Student: Here is the target, a PqqD family protein from Holdemanella: MKLKDNFITHMSNGEQILVDVSGEFSGLIRNNESAARIVDCLKTETSVSKIVEQLSLEYEASNEELESAVKTVIDKLRSVGAIDE

And here is the starting antibody Fv, numbered sequentially along each chain: VH: QVQLQQSGAELVRPGTSVKISCKASGYTFTDWYMGWVKQRPGHGLEWIGDIFPGDGFINYNEKFKGKATLTADTSSSTAYMQLSSLTSEDSAVYFCATSNMIDFYWGQGTTLTVSS VL: DIQMTQSSSSFSVSLGDRTTITCKASEDIYKVVAWFQQKPGNAPRLLISGGKNLHTGVPSRFSGSGSGKDYTLSITSLQTEDVATYYCQQFFETPFTFGGGTKLEIK

The predicted pose of the binder on its target:
């Protein structure tokens, strides 16, 4: 799975702002730092297990906690059509 | 239906502080951003900042840092803006506005008059 | 900060005419712009989000368009209830700045 190319990200005052440059999604997504890190992992082809493995090197959370956070972010991105499966 | 009810008009003296409330209903308060906007006659609309009640993260317009303080009380679904060290330049109508970044709903406005 | 410029502060339009209101951003904002209508003594109300998406309950004579830095709000077949001030606001980067407003009057 991967973030679709028409969804771009940028940092604004400690938040990641994600927008759809095609205009199909009319809003924006605002991400805190941890959600932003997950989104950044999705800029290349990956999976939930690969993202959890990478985040376990960066965070002291359990793999269960990381998996839950990753799935939550991915589900939100899917709800706005931002994921290429 | 999304509704925002603001506290009533305020007449205050320079150098004091005021706290404006914005009570939300009709949506999940912790899922939407609560923003604040200043409107002075002849000056249009100015974005003051917003708060995400779900995690307490606050974004201020740099122009209003030190002037405005944003808080939210999730138990009462009420957002607050405190304005400090009031001057005549703070006399304005202040709006709260909530958004999920697709839809936007506004409170009725609170008129603040700072007068000696 | 991204500046939003509405080049006309006010103008008069005849009933039933088509009119456009323009908003220019200082940088690309990728259609992340909203249009609001405000009548005297009232709060603003949302008309258009995402540059073109009509908010529920807004008459279809309102439409939004644009890309890059240049955005427009169009009103076809102007009605008396459309007399108001119109603001654009960008949501690409904080602070989320407004245009200066365009007041629409009837001739």
């Amino acid at each position: 799975m991967k973030l679709k190319d028409n969804f771009i990200t940028h940092m604004s005052n400690g938040e990641q702002i994600l927008v759809d440059v095609s205009g199909e999604f009319s809003g924006l997504i605002r991400n805190n730092e941890s959600a932003a890190r997950i989104v950044d992992c999705l800029k290349t082809e990956t999976s939930v297990s690969k993202i959890v493995e990478q985040l376990s090197l960066e965070y002291e959370a359990s793999n269960e906690e990381l998996e839950s956070a990753v799935k939550t972010v991915i589900d939100k991105l899917r709800s706005v059509g931002a994921i290429d499966e | 239906q999304v509704q925002l009810q603001q506290s009533g008009a305020e007449l205050v003296r320079p150098g004091t502080s005021v706290k404006i409330s914005c009570k939300a209903s009709g949506y999940t308060f912790t899922d939407w951003y609560m923003g604040w906007v200043k409107q002075r006659p002849g000056h249009g609309l100015e974005w003051i900042g917003d708060i995400f009640p779900g995690d307490g993260f606050i974004n201020y317009n740099e122009k209003f840092k030190g002037k405005a303080t944003l808080t939210a009380d999730t138990s009462s679904s009420t957002a607050y803006m405190q304005l400090s060290s009031l001057t005549s330049e703070d006399s304005a109508v202040y709006f709260c506005a909530t958004s999920n970044m697709i839809d936007f709903y506004w409170g009725q406005g609170t008129t603040l008059t700072v007068s000696s | 900060d991204i500046q939003m410029t509405q080049s006309s502060s006010s103008f008069s339009v005849s009933l039933g005419d088509r009119t456009t209101i323009t908003c220019k951003a200082s940088e690309d904002i990728y259609k992340v712009v909203a249009w609001f209508q405000q009548k005297p003594g009232n709060a603003p109300r949302l008309l258009i989000s995402g540059g073109k998406n009509l908010h529920t309950g807004v008459p279809s004579r309102f439409s939004g368009s644009g890309s890059g830095k240049d955005y427009t709000l169009s009103i076809t077949s102007l009605q008396t209830e459309d007399v108001a001030t119109y603001y654009c606001q960008q949501f690409f980067e904080t602070p989320f700045t407004f245009g200066g407003g365009t007041k629409l009057e009837i001739k």

Where does it sit?

Tutor: On target strands carrying His10, Ser12, Glu15, Val19 and Arg30, and loop residues including Val21, Ser26 and Leu28. The heavy chain meets the charged Glu15 and Arg30, while the light chain covers a largely hydrophobic patch. Every structure and outcome here is a computed prediction, untested by experiment.

Student: What about heavy-chain Y33E with light-chain Y30G+S49D+F92I? Heavy-chain Tyr33 rests on target Arg30. Light-chain Tyr30 covers target Ile8 and Val21, Ser49 grazes target Ser26, and Phe92 lies on target His10 and Val19.

Tutor: This mutant scores below the start, and the model cannot place it reliably. Removing three aromatic rings probably costs too much packing.

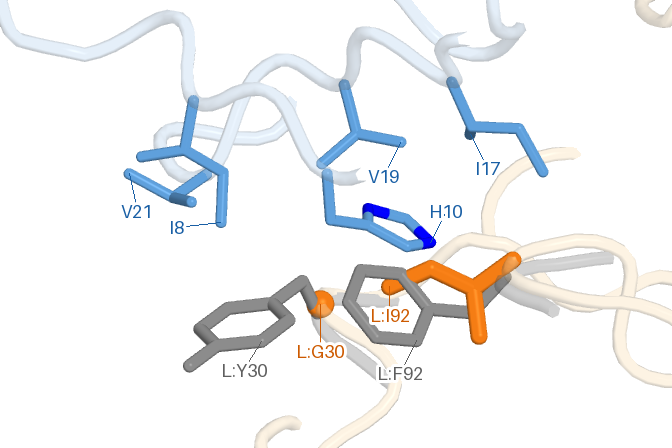
Light-chain F92I+Y30G near target Ile8, His10, Val19 and Val21, with old side chains gray, new ones orange and target residues blue. These views use one predicted model apiece and draw its polar contacts as dashes; only those that persist from model to model count as bonds in the text.

Student: And heavy-chain N59G+M101L? Asn59, in CDR-H2, hydrogen-bonds to target Asn13 and Glu15; Met101, in CDR-H3, lies against target Leu28 and Arg30.

Tutor: The modelled interface deteriorates. Leucine keeps methionine's partners, but glycine only brushes target Asn13, so the missing hydrogen bonds are the likelier cause.

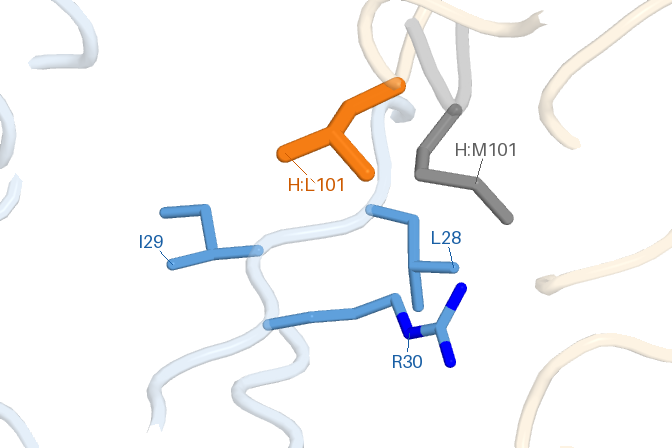
Heavy-chain M101L beside target Leu28, Ile29 and Arg30.

Student: Take heavy-chain Y33L+D50G with light-chain E93T+F96R. Heavy-chain Tyr33 and light-chain Phe96 flank target Arg30, which forms a salt bridge with heavy-chain Asp50. Light-chain Glu93 skims target His10, Ser12 and Ile17.

Tutor: By the model, it is far less likely to bind, and no dependable pose emerges. Target Arg30 would lose its counter-charge and aromatic neighbours while gaining a positive neighbour, a plausible explanation.

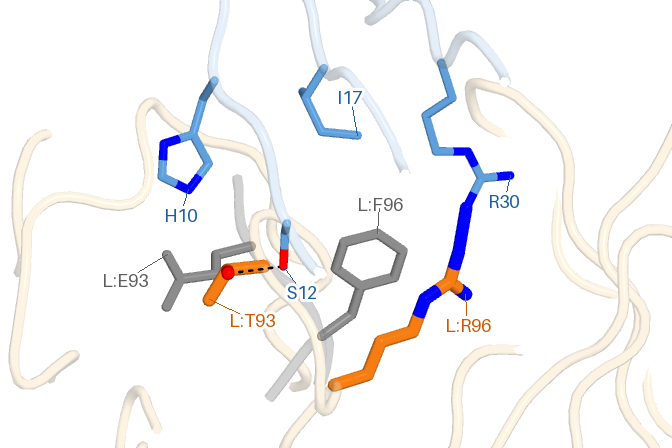
Light-chain E93T+F96R near target His10, Ser12, Ile17 and Arg30.

Student: How about heavy-chain M101F with light-chain Y30F+E93D+T94S? Heavy-chain Met101 touches target Leu28 and Arg30. Light-chain Tyr30 covers target Ile8 and Val21, Glu93 is peripheral, and Thr94 hydrogen-bonds to target Ser12.

Tutor: It is inferior by the score, and docks differently. Heavy-chain Phe101 lands on target His10, Val19 and Leu28, light-chain Phe30 loses steady contact, and light-chain Ser94 only grazes target Ser12. The shift may be the cost, but no single edit can be blamed.

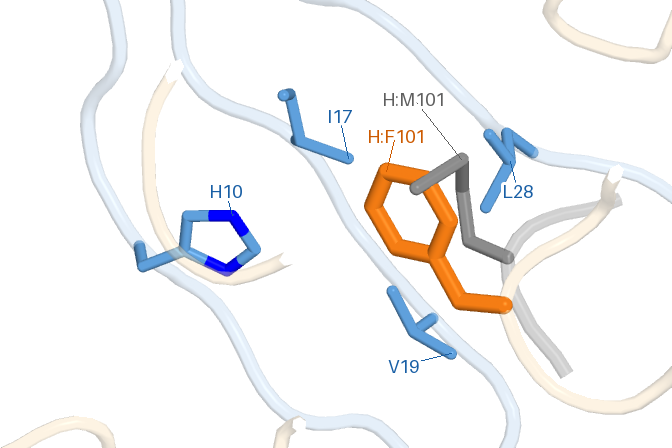
Heavy-chain M101F with target His10, Ile17, Val19 and Leu28, the old binder laid onto the new pose.

Student: Consider heavy-chain F57R with light-chain K31R+F91Y+T94S. Heavy-chain Phe57 leans on target Glu15. Light-chain Lys31 brushes the target loop at Val21, Phe91 brushes target Leu28, and Thr94 bonds to target Ser12.

Tutor: The modelled interaction gets stronger, making this the running best, with all four edits kept. Heavy-chain Arg57 forms a salt bridge with target Glu15 and reaches target Asn32, while light-chain Tyr91 settles against target Leu28. Heavy-chain Tyr33 and Asp55 gain hydrogen bonds to target Glu15 and Asn32, respectively. Giving the glutamate an opposite charge probably helps, though that edit is not isolated.

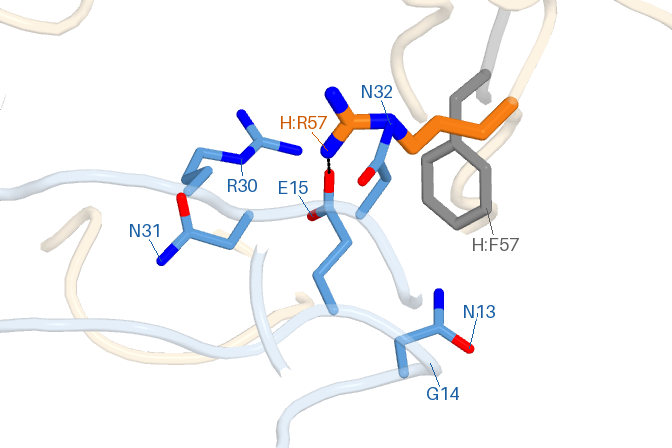
Heavy-chain F57R near target Glu15, Arg30 and Asn32.

Student: From there, light-chain Y30N+G50E+F92L+F96I? Tyr30 and Phe92 cover target Ile8, His10, Val19 and Val21, Gly50 sits by target Ser26, and Phe96 meets target Arg30.

Tutor: It scores far below the running best, with its placement uncertain. Smaller side chains probably cannot replace those broad rings, and glutamate may crowd the target loop.

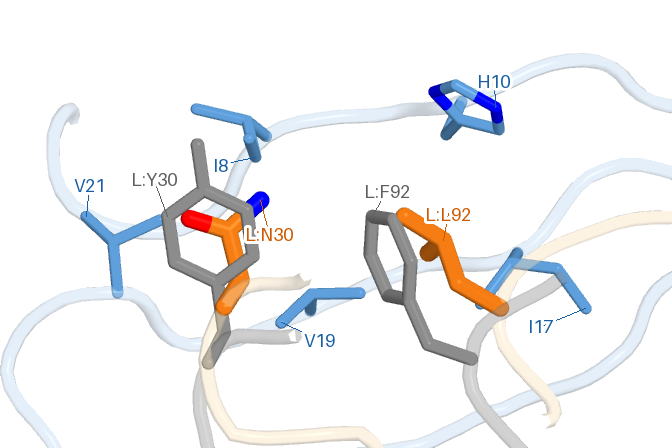
Light-chain F92L+Y30N near target Ile8, His10, Val19 and Val21.

Student: What of heavy-chain Y33L+D50A+D55S with light-chain Y91F? Heavy-chain Tyr33 and Asp50 hold target Arg30, Tyr33 also bonding to target Glu15. Heavy-chain Asp55 bonds to target Asn32, and light-chain Tyr91 contacts target Leu28.

Tutor: The modelled interface deteriorates sharply, leaving no trustworthy pose. Again target Arg30 is deprived of both an acid and a ring, which I suspect matters most.

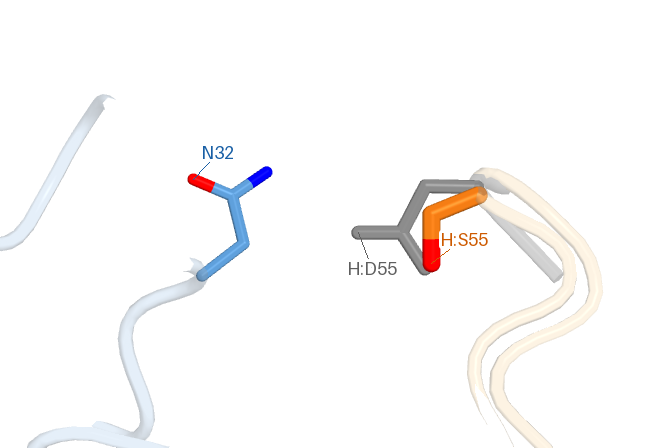
Heavy-chain D55S beside target Asn32, the mutant laid onto the earlier pose.

Student: And heavy-chain R57K+N59R with light-chain Y91F+E93L? Heavy-chain Arg57 and Asn59 both engage target Glu15, and Asn59 also target Asn13. Light-chain Tyr91 meets target Leu28, while Glu93 skims target His10 and Ser12.

Tutor: This mutant is far inferior by the score and has no settled position. Lysine preserves the charge, so charge alone seems insufficient. A bulky arginine at heavy-chain 59 may disrupt the hydrogen bonds that asparagine fits.

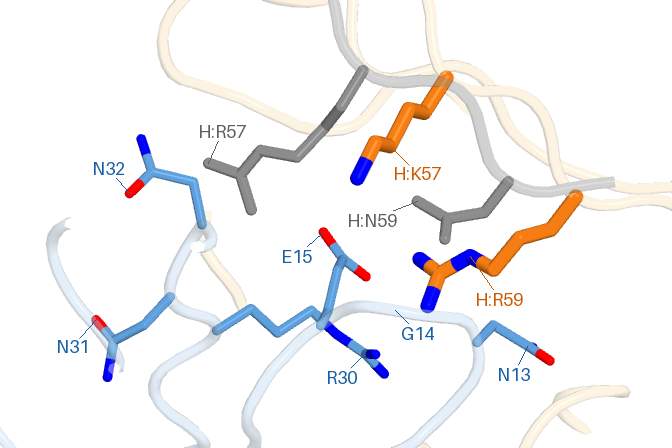
Heavy-chain R57K+N59R near target Asn13, Glu15, Arg30 and Asn32.

Student: Suppose heavy-chain N100D with light-chain N53K. Heavy-chain Asn100 has no lasting target contact; light-chain Asn53, in CDR-L2, hydrogen-bonds to the backbone of target Ser26.

Tutor: The model rates it more likely to bind, so both edits join the running best. Light-chain Lys53 lies against target Ser26, and light-chain Arg31 gains a hydrogen bond to the backbone of target Val21. Heavy-chain Asp100 still has no steady partner. These contacts explain the gain only partly.

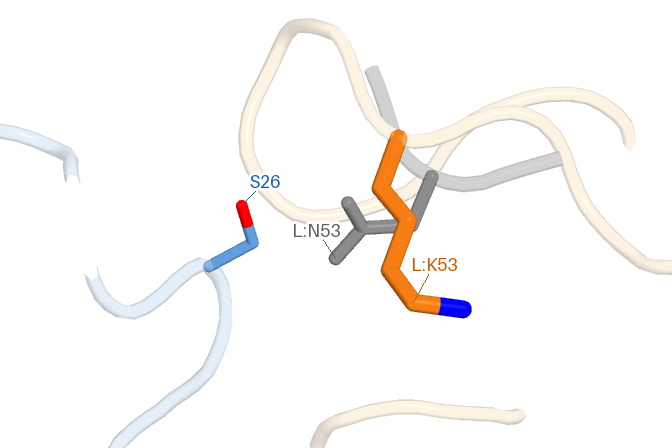
Light-chain N53K beside target Ser26.

Student: What happens with light-chain F92D+S94T, in CDR-L3? Phe92 covers target His10 and Val19, with a backbone hydrogen bond to His10; the backbone of Ser94 bonds to target Ser12.

Tutor: The modelled interaction gets much weaker, and the pose becomes unreliable. Threonine was already accommodated in the starting design, so suspicion falls on aspartate, which puts a charge against hydrophobic target Val19.

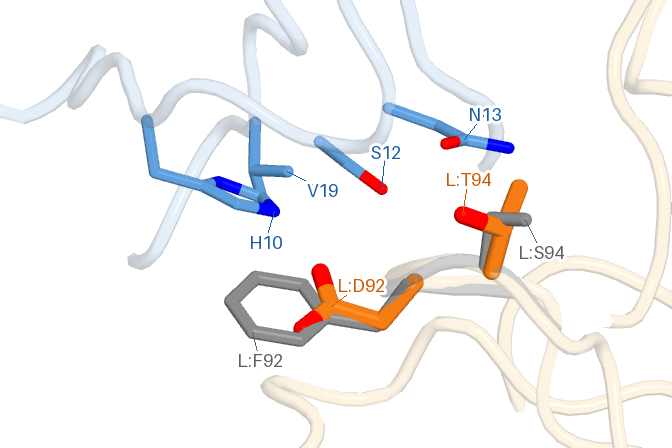
Light-chain F92D+S94T near target His10, Ser12 and Val19, the mutant laid onto the earlier pose.

Student: Then heavy-chain R57D with light-chain K53N? Heavy-chain Arg57 pairs with target Glu15 and touches target Asn32; light-chain Lys53 rests on target Ser26.

Tutor: That scores far below the running best. Heavy-chain Asp57 sits close to target Glu15, acid against acid, and light-chain Asn53 makes only glancing contact. Repulsion replacing a salt bridge is probably the main cost.

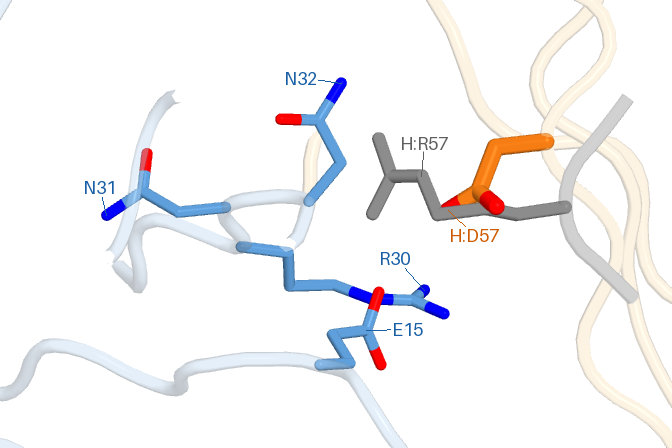
Heavy-chain R57D near target Glu15, Arg30 and Asn32.

Student: How does heavy-chain N59D with light-chain Y30Q+F92Y+F96A fare? Heavy-chain Asn59 contacts target Asn13 and Glu15. Light-chain Tyr30, Phe92 and Phe96 lie on target Ile8 and Val21, His10 and Val19, and Arg30, respectively.

Tutor: It is less likely to bind, by the model, and its pose changes. Heavy-chain Asp59 bonds to target Ser12 and Asn13, light-chain Gln30 to target Lys43, and the light-chain Tyr92 backbone to target Met11. Light-chain Ala96 makes no steady contact. The new hydrogen bonds apparently cannot repay the lost packing.

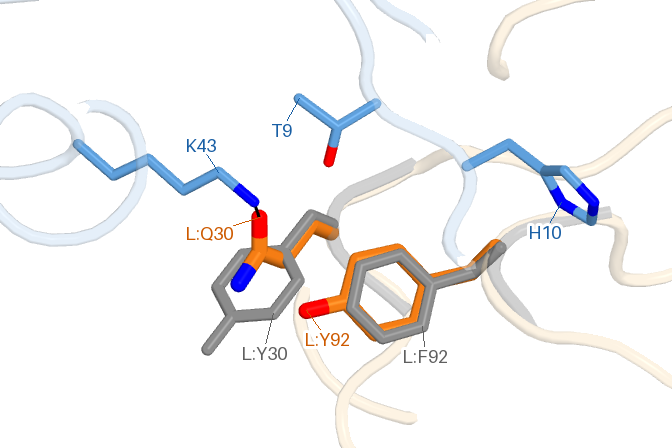
Light-chain F92Y+Y30Q with target Thr9, His10 and Lys43, the old binder laid onto the new pose.

Student: And heavy-chain R57D+M101F with light-chain Y30F+K53N? Heavy-chain Arg57 pairs with target Glu15, and Met101 touches target Leu28 and Arg30. Light-chain Tyr30 covers target Ile8 and Val21, and Lys53 meets target Ser26.

Tutor: The modelled interface deteriorates greatly. Both phenylalanines keep their predecessors' partners, and light-chain Asn53 bonds to target Ser26. But heavy-chain Asp57 again faces target Glu15, so like charges are again the likely problem.

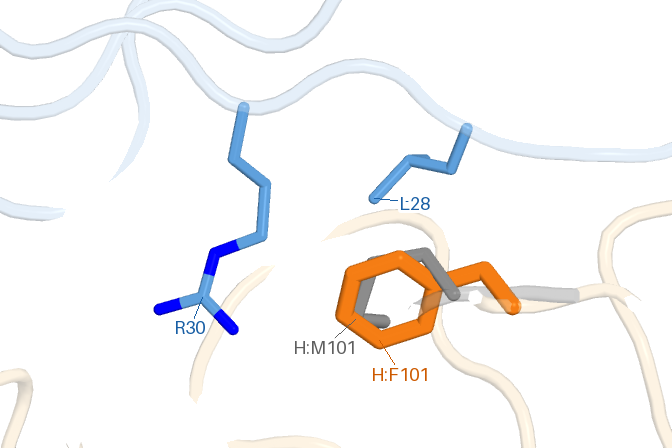
Heavy-chain M101F beside target Leu28 and Arg30.

Student: What about heavy-chain W32D+F52Y+M101F with light-chain E93D? Heavy-chain Trp32 and Phe52 have no steady contacts, while Met101 lies on target Leu28 and Arg30. Light-chain Glu93 grazes target His10 and Ser12.

Tutor: It scores above the running best and replaces it. Light-chain Asp93 hydrogen-bonds to target Ser12. Heavy-chain Phe101 rests on target Leu28, Asp100 pairs backbones with that leucine, and Ile102 reaches target Gly27. Heavy-chain Asp32 and Tyr52 stay out of contact. A closer CDR-H3 fit may help, but M101F and E93D also appeared together in a losing mutant, so context seems to matter.

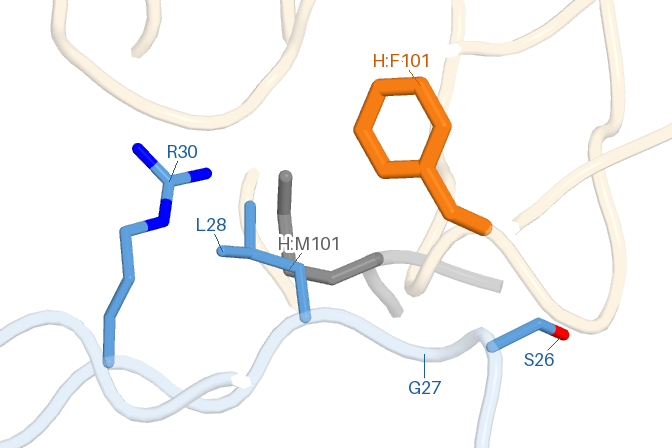
Heavy-chain M101F near target Ser26, Gly27, Leu28 and Arg30.

Student: And heavy-chain Y33F+F101T with light-chain Y30F+F96P? Heavy-chain Tyr33 bonds to target Glu15 and touches target Arg30, and Phe101 meets target Leu28. Light-chain Tyr30 contacts target Val21, and Phe96 spans target Ile17, Leu28 and Arg30.

Tutor: The modelled interaction weakens. Heavy-chain Phe33 keeps target Arg30 but lacks the hydroxyl for target Glu15. Heavy-chain Thr101 only brushes the target, and light-chain Pro96 loses contact, although Phe30 keeps target Val21. Thinner packing around target Leu28 probably contributes.

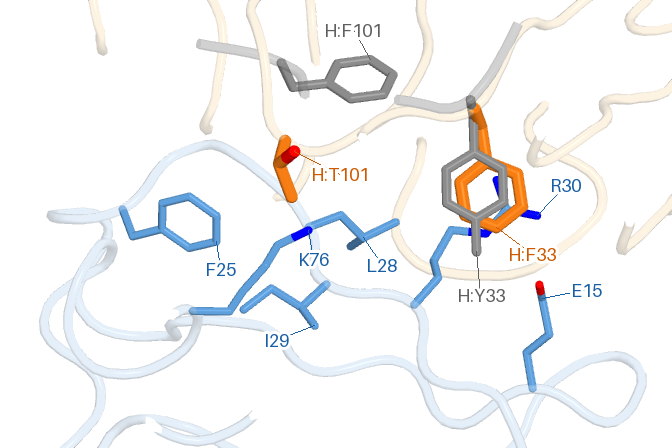
Heavy-chain F101T+Y33F near target Glu15, Phe25, Leu28 and Arg30.

Student: Which design is best overall?

Tutor: The one carrying heavy-chain W32D+F52Y+F57R+N100D+M101F and light-chain K31R+N53K+F91Y+E93D+T94S. It scores far above the start, with a confidently predicted interface: VH: QVQLQQSGAELVRPGTSVKISCKASGYTFTDDYMGWVKQRPGHGLEWIGDIYPGDGRINYNEKFKGKATLTADTSSSTAYMQLSSLTSEDSAVYFCATSDFIDFYWGQGTTLTVSS VL: DIQMTQSSSSFSVSLGDRTTITCKASEDIYRVVAWFQQKPGNAPRLLISGGKKLHTGVPSRFSGSGSGKDYTLSITSLQTEDVATYYCQQYFDSPFTFGGGTKLEIK

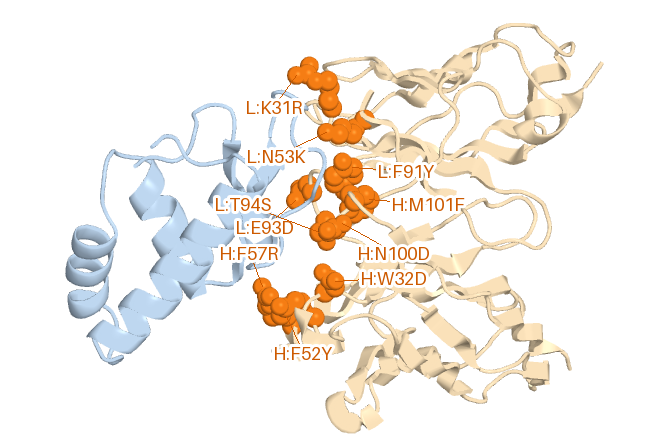
The final complex, with the target pale blue, the binder pale orange and side chains that differ from the start as orange spheres.

Student: So what does this target want?

Tutor: The predictions favor matched charges beside aromatic packing. Target Arg30 takes an acid, heavy-chain Asp50, flanked by heavy-chain Tyr33 and light-chain Phe96. Target Glu15 takes heavy-chain Arg57, with hydrogen bonds from heavy-chain Tyr33 and Asn59. Rings suit the hydrophobic patch: light-chain Tyr30 on target Val21, light-chain Phe92 on target His10 and Val19, and light-chain Tyr91 and heavy-chain Phe101 on target Leu28. Small polar light-chain Asp93 and Ser94 meet target Ser12, while light-chain Arg31 and Lys53 reach the target's loop backbone.

The predictions disfavor an acid facing target Glu15, removing target Arg30's salt bridge, and trading the contacting rings for small or charged side chains. Since the edits came in groups, each position's share remains an inference.